The starting design is a 116-residue nanobody (VHH) against a bacterial acylphosphatase. Every structure and binding outcome described here is a computed prediction, not a measurement.

Target sequence: MAVKSYKAVIKGIVQGVNFRNFTKLEADRIGIKGYVRNTADGHVEAFLEGEEDLIREIVSIVHTGPLHSTVNEVKLYEQKNLSNFKDFKVIR

Starting nanobody: QLQLVESGGGLVQAGGSLRLSCTASGSTFAMGWFRQGPGKEREFVAVILVESGRTYYVDSVKGRFTISRDNAKNTLYLQMNSLKSEDTAVYYCAAVRSFFDGKLYWGKGTRVTVSS

In silico complex, binder last:
Amino acid sequence: MAVKSYKAVIKGIVQGVNFRNFTKLEADRIGIKGYVRNTADGHVEAFLEGEEDLIREIVSIVHTGPLHSTVNEVKLYEQKNLSNFKDFKVIR
Amino acid sequence: QLQLVESGGGLVQAGGSLRLSCTASGSTFAMGWFRQGPGKEREFVAVILVESGRTYYVDSVKGRFTISRDNAKNTLYLQMNSLKSEDTAVYYCAAVRSFFDGKLYWGKGTRVTVSS
Repeated sequence: MAVKSYKAVIKGIVQGVNFRNFTKLEADRIGIKGYVRNTADGHVEAFLEGEEDLIREIVSIVHTGPLHSTVNEVKLYEQKNLSNFKDFKVIR
Repeated sequence: QLQLVESGGGLVQAGGSLRLSCTASGSTFAMGWFRQGPGKEREFVAVILVESGRTYYVDSVKGRFTISRDNAKNTLYLQMNSLKSEDTAVYYCAAVRSFFDGKLYWGKGTRVTVSS
């Protein structure tokens, strides 16, 4: 089973709607490591590291978003190297 | 481009059942249902991952609604049982075409009205 690392850029009405905490809850439940943060241009950025099947699961789930959010697009960029995150954190 | 065509909405009495359908014009990574009730924001209802078949639901519909998909027909279903007046909404089919380029596509919606 292959461990992969992806950067996800989540676009829409995603800041100020508890999106980062929503993502952390789901990452912890599924077993995904990494972090999530708001970006200056109004998006949410998540680094997702884990087994590819589990990454596909959390990517699906972030499209649903928490109440008051609207997700228009989730764009993924595979990372060449693993960062070997030990947990999943919300970063400001 | 991905086209999504919903059907199956209508008027139904509380406690009744209704089945919604959505046909996609091409392949999808994930498909799901959202709804927008009168005076409310659009909210997530259910999603199915096409490859694994895993499903997720909002808490308010768990045990009453079932999402499913016919892969051969590229058709998404939502079986709605034990309907309540608060389920009254326009139901939107939504889909993501691919894992890497996850633009969300929307259908036009189908209206469900649950009467007492």

Residues are numbered sequentially along each chain, not by an antibody scheme.

The nanobody sits across a helix and a neighbouring strand of the target. Along the helix, binder F29 lies against target R56 and S60, binder R54 and Y56 engage target E57, and binder F44 and V47 cover target T64. Just beyond it, binder E41 hydrogen-bonds to target H68. The nanobody's CDR3 loop follows the strand, with F100, G102 and L104 pairing backbone to backbone with target L76, V74 and N72. Binder F99 reaches between helix and strand. This design is the current lead at the outset, and each mutant is built from the current lead and compared with it.

## Mutant 1

E51→D/F100→E underperforms the starting design in silico. Binder E51 only grazes target R56, whereas F100 rests its ring on target Y6 and bonds through its backbone to target L76. Glutamate could keep that bond but would lose the aromatic packing. The mutant has no reliable pose, so this explanation is only an inference.

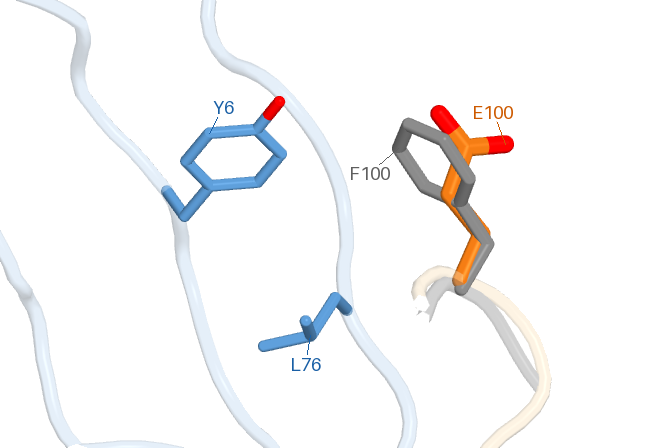
F100→E beside target Y6 and L76, with the old side chain in gray, the new one in orange and target residues in blue. Throughout, dashed lines are the polar contacts of just the one model drawn; only those that persist from model to model count as bonds in the text.

## Mutant 2

F99→R/F100→P is predicted to destabilize the complex. Binder F99 occupies a largely nonpolar patch formed by target Y6, I55, R56, V59 and L76, where arginine would bring a positive charge close to R56. Proline at 100 removes the ring lying on target Y6 and has no amide hydrogen for strand pairing. Either could explain why the mutant cannot be placed with confidence.

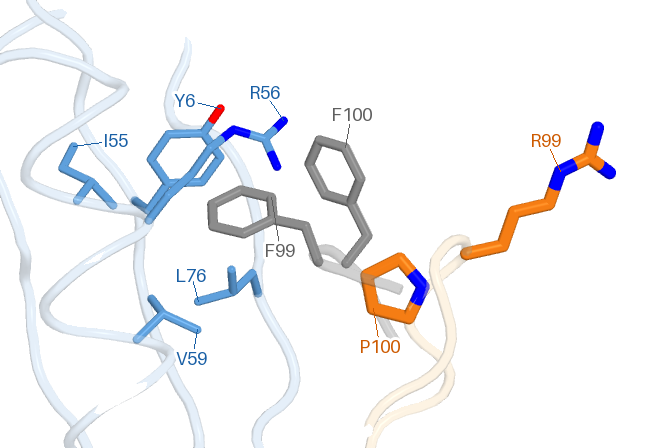
F99→R/F100→P overlaid on the earlier design's pose, with target Y6, I55, R56, V59 and L76.

## Mutant 3

With F29→Y/E51→K/G102→E/L104→N, the nanobody underperforms in silico, and its position is uncertain. In the current lead, G102 makes backbone hydrogen bonds to target H63 and V74, and L104 pairs with target N72. Such a close approach may leave little room for glutamate at 102. The added hydroxyl at 29 and positive charge at 51, both near target R56, may also contribute.

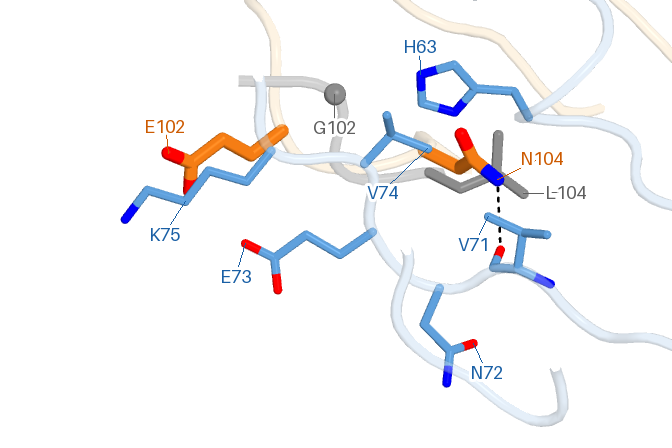
G102→E/L104→N with target H63 and the strand from V71 to K75.

## Mutant 4

A less stable complex is predicted for R54→Y/L104→S. Binder R54 forms a salt bridge with target E57, which neutral tyrosine cannot reproduce. L104 holds target N72 through its backbone, as serine could in principle. The lost charge pair is therefore a plausible cause, though there is no dependable structure of the mutant to check.

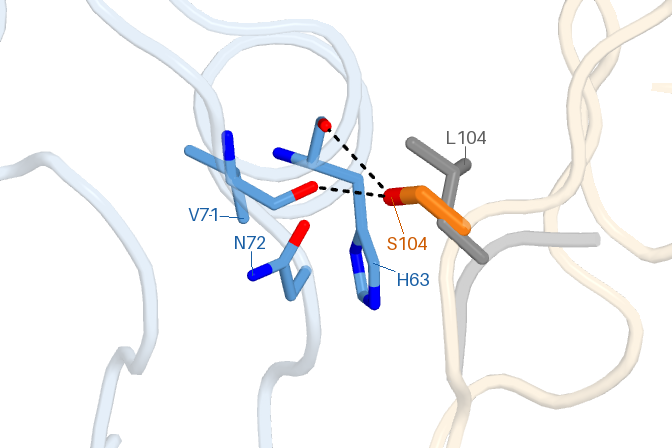
L104→S near target H63, V71 and N72.

## Mutant 5

G102→L/L104→Y falls short of the current lead in silico. Both changes add bulk where the binder's backbone pairs with target V74 and N72. The new contacts are unresolved, but leucine may crowd the space beside target H63 or disfavor a backbone shape that glycine adopts easily.

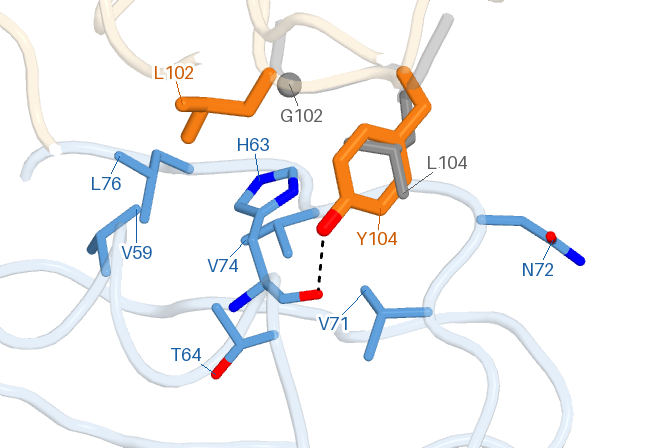
G102→L/L104→Y among target residues including V59, H63, N72 and V74.

## Mutant 6

The combination L49→I/E51→D/Y56→F/G102→T is expected to destabilize the complex. Binder L49 lies against target E57 and S60, and binder Y56 hydrogen-bonds to E57 while touching target I61. Phenylalanine lacks the hydroxyl for that bond, and threonine puts a branched side chain at the close approach to target V74. No clear binding mode emerges to separate these effects from the milder changes at 49 and 51.

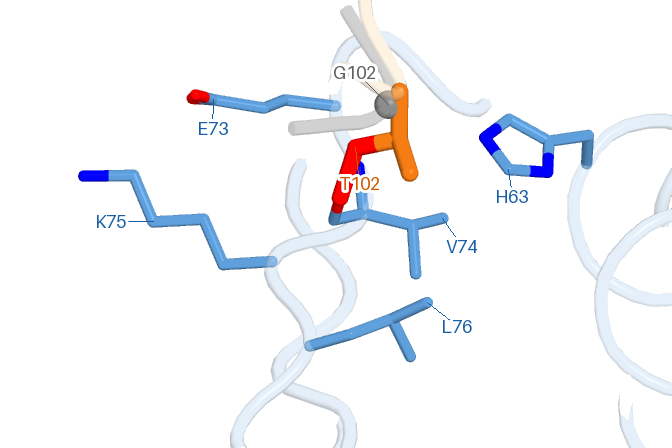
G102→T with target H63 and the strand from E73 to L76.

## Mutant 7

F29→Y/E51→G/V96→I/K103→L underperforms in silico and finds no convincing placement. Binder E51 and K103 have only marginal contact with the target. F29 sits against target R56 and S60, and V96 against target H63, so enlarging these side chains might disturb the fit along the helix. Glycine at 51 could also loosen its own loop.

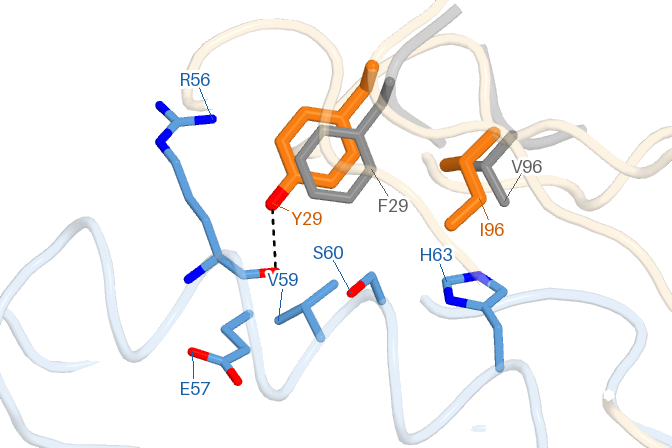
F29→Y/V96→I facing target R56, E57, V59, S60 and H63.

## Mutant 8

For L49→F/G102→Q, the prediction is a destabilized complex. A rigid ring replaces the leucine lying on target E57 and S60, and a long polar side chain replaces the glycine bonded to target H63 and V74. Crowding at either site is possible, although the mutant's geometry is too uncertain to show it.

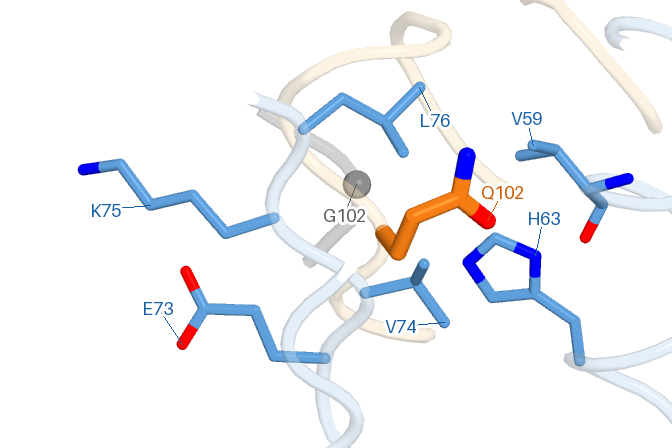
G102→Q superimposed on the earlier design's pose, with target V59, H63 and E73 to L76.

## Mutant 9

In silico, F99→L/G102→L underperforms the current lead. Leucine keeps position 99 hydrophobic but offers less surface than phenylalanine to the patch around target V59 and L76. G102→L, shared with mutant 5, may again upset pairing with target V74. With both changed and no trustworthy pose, it remains open whether leucine alone is tolerated at 99.

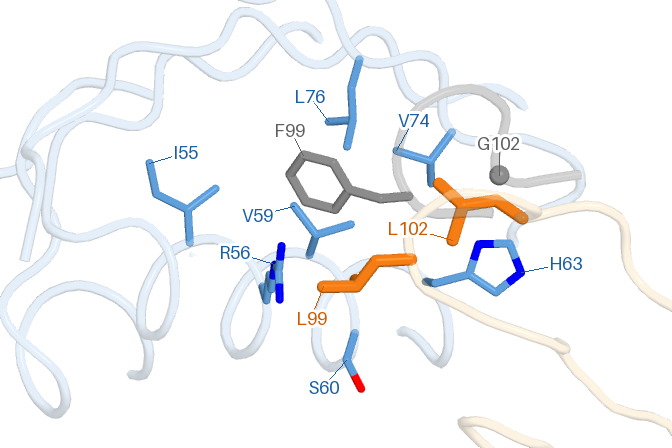
F99→L/G102→L among target residues including I55, V59, H63, V74 and L76.

## Mutant 10

F29→D/F99→Q lowers the predicted stability of the complex. Both phenylalanines lean on target R56, and F99 also covers the nonpolar patch next to it. Aspartate might in principle pair with that arginine, but no settled arrangement appears. The likely cost is the exchange of broad aromatic surfaces for polar groups that prefer water.

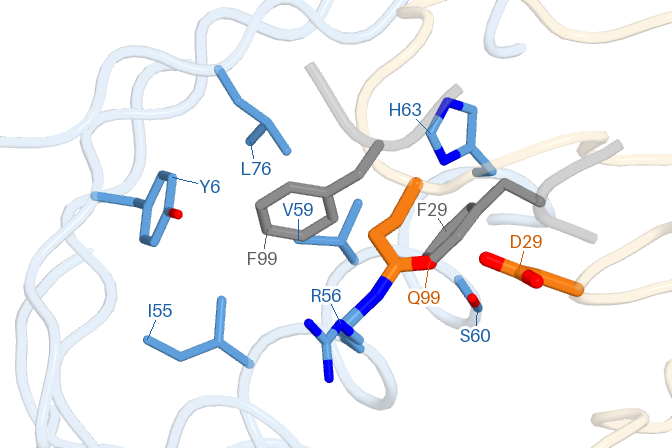
F29→D/F99→Q with target residues including Y6, R56, V59, S60 and L76.

## Mutant 11

The mutant carrying F29→Q/L49→K/F99→V/G102→W underperforms in silico, leaving the starting design as the current lead. It removes the rings against target R56, places lysine near target E57 and puts the largest side chain where glycine meets target V74. Any attraction from the lysine is presumably outweighed, though the new contacts cannot be assigned.

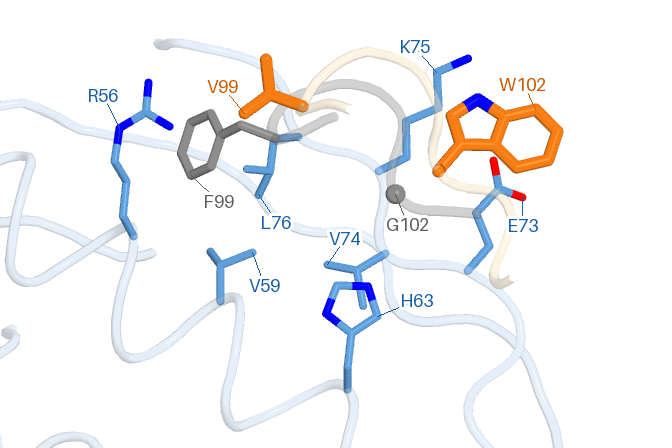
F99→V/G102→W laid over the earlier design's pose, with target R56, V59, H63 and E73 to L76.

## Mutant 12

L49→M/S98→D outperforms the starting design in silico, and both changes carry forward into the current lead. M49 lies against target E57 and S60 as leucine does, and neither serine nor aspartate at 98 makes a lasting target contact. The gains appear elsewhere: binder F29 now reaches target V59, and binder F100 adds packing against target L76. Flexible methionine may let the surfaces settle closer, or aspartate may influence the shape of CDR3. The contacts do not reveal which change matters.

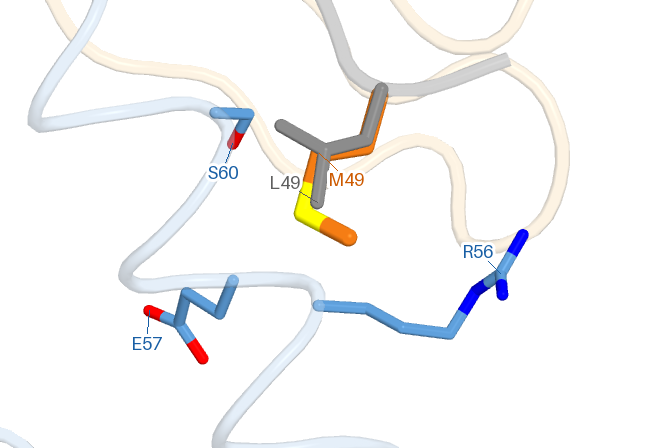
L49→M next to target R56, E57 and S60.

## Mutant 13

F100→E/L104→R is predicted to destabilize the complex severely. In the current lead, F100 rests on target Y6 and L76, while L104 pairs with the backbone of target N72. Glutamate gives up the ring and adds negative charge to a loop already carrying D98 and D101, near target E73 and E78. Repulsion is a reasonable suspicion, but the mutant yields no credible pose.

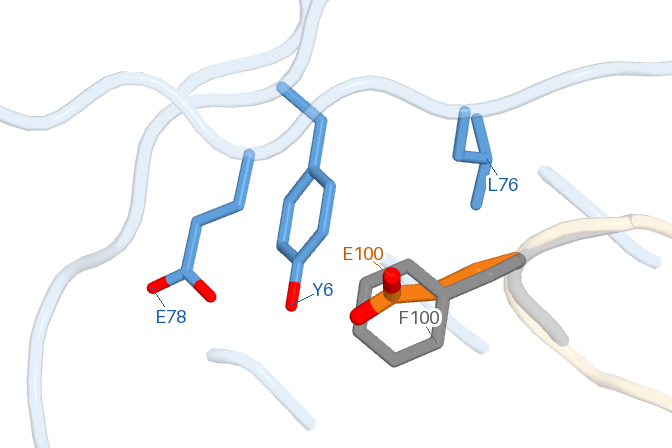
F100→E with target Y6, L76 and E78.

## Mutant 14

A30→S/F100→E/D101→N/L104→R outperforms the current lead by a wide margin in silico and replaces it, with all four changes kept. Binder D101 sits close to the like charge of target E73, whereas neutral N101 hydrogen-bonds to target K75. R104 retains the pairing with target N72, and also lies along target H63 and hydrogen-bonds to its backbone. S30, like alanine, only brushes target S60. Elsewhere, binder Y56 gains contact with target E26.

There are costs as well. E100 keeps the backbone bond to target L76 but loses the aromatic packing and lies near negatively charged target E78. Binder F99 loses target I55, and G102 loses its bond to target H63.

This mutant differs from mutant 13 only by A30→S/D101→N, so that pair accounts for the reversal. D101→N is the likelier contributor, since removing one negative charge may let the loop tolerate another at 100, but it is not tested alone.

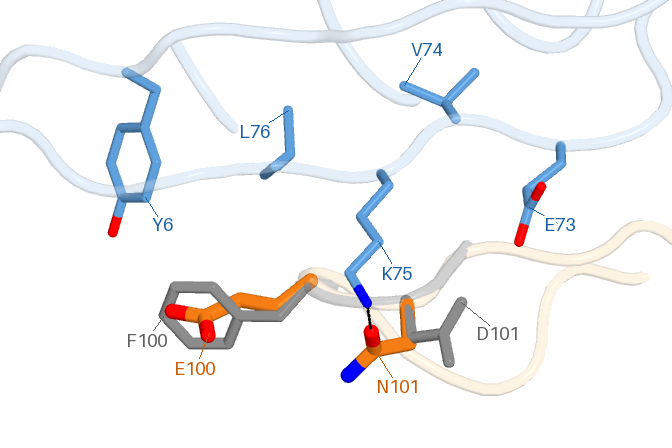
F100→E/D101→N with target Y6 and the strand from E73 to L76.

## Mutant 15

A large loss of predicted stability follows F29→M/R104→F. In the current lead, F29 spans target R56, V59 and S60, a surface that methionine may cover less well. Phenylalanine at 104 could still lie against target H63, but its side chain cannot hydrogen-bond to the backbone there. The mutant's placement is unreliable, and either change could be responsible.

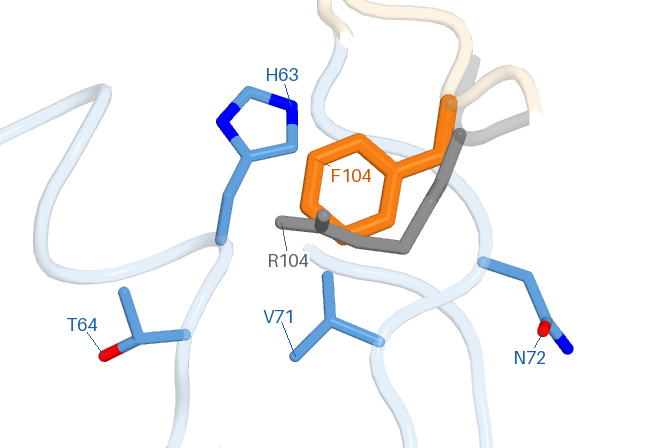
R104→F near target H63, T64, V71 and N72.

## Mutant 16

F29→W/Y56→W/N101→S/G102→A greatly underperforms the current lead in silico. Binder Y56 by now hydrogen-bonds to target E26 and touches target I61, and tryptophan would alter both its shape and its bonding geometry. Tryptophan at 29 may crowd the helix, serine may fall short of target K75, and even alanine may hinder pairing with target V74. Without a well-defined pose, these remain possibilities.

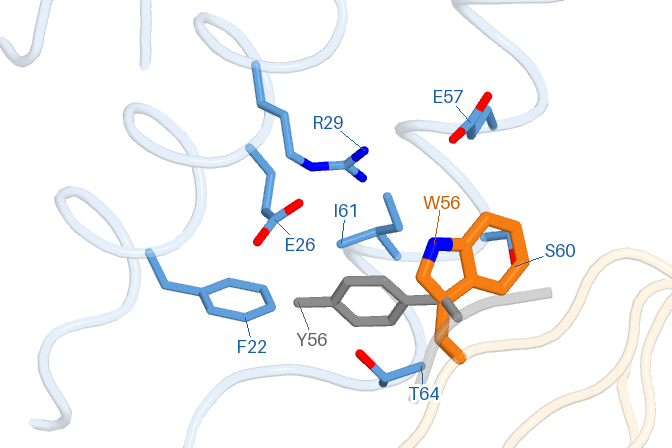
Y56→W among target residues including F22, E26, E57 and I61.

## The final design

Mutant 14 is the best design overall and far outperforms the start in silico, with a moderately confident predicted interface. It carries A30→S/L49→M/S98→D/F100→E/D101→N/L104→R.

Final sequence: QLQLVESGGGLVQAGGSLRLSCTASGSTFSMGWFRQGPGKEREFVAVIMVESGRTYYVDSVKGRFTISRDNAKNTLYLQMNSLKSEDTAVYYCAAVRDFENGKRYWGKGTRVTVSS

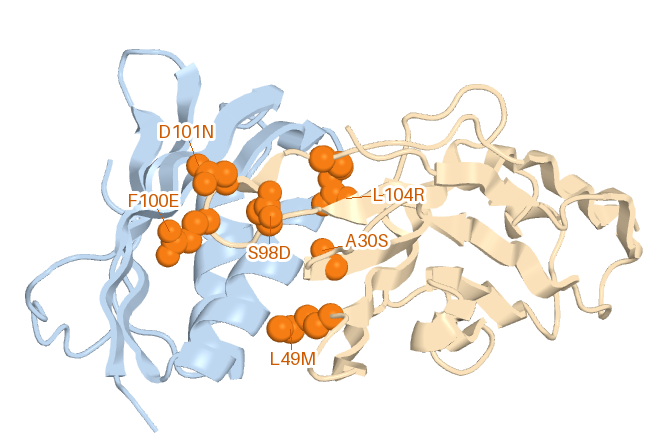
The whole final complex, with the target in pale blue, the binder in pale orange and side chains that differ from the start as orange spheres.

## What the target wants from a binder

The predictions favor a loop whose backbone at 100, 102 and 104 pairs with target L76, V74 and N72. The best version has glycine at 102, a neutral hydrogen-bonding residue at 101 for target K75, and arginine at 104 against target H63. Position 100 can do without a ring, although glutamate succeeds there only alongside A30→S/D101→N/L104→R.

Along the helix, they favor phenylalanines at binder 29 and 99 around target R56 and V59, with a flexible hydrophobic residue at 49. Binder R54 supplies a positive charge for target E57, and binder Y56 a ring and hydroxyl for target I61 and E26. Binder F34, F44 and V47 around target T64, and binder E41 at target H68, also contribute contacts but are never varied.

The predictions argue against a run of acidic residues facing target E73 and E78, and against replacing binder G102, F99 or F29. Every mutant altering one of those three underperforms in silico, though always in the company of other changes, so their individual importance is inferred.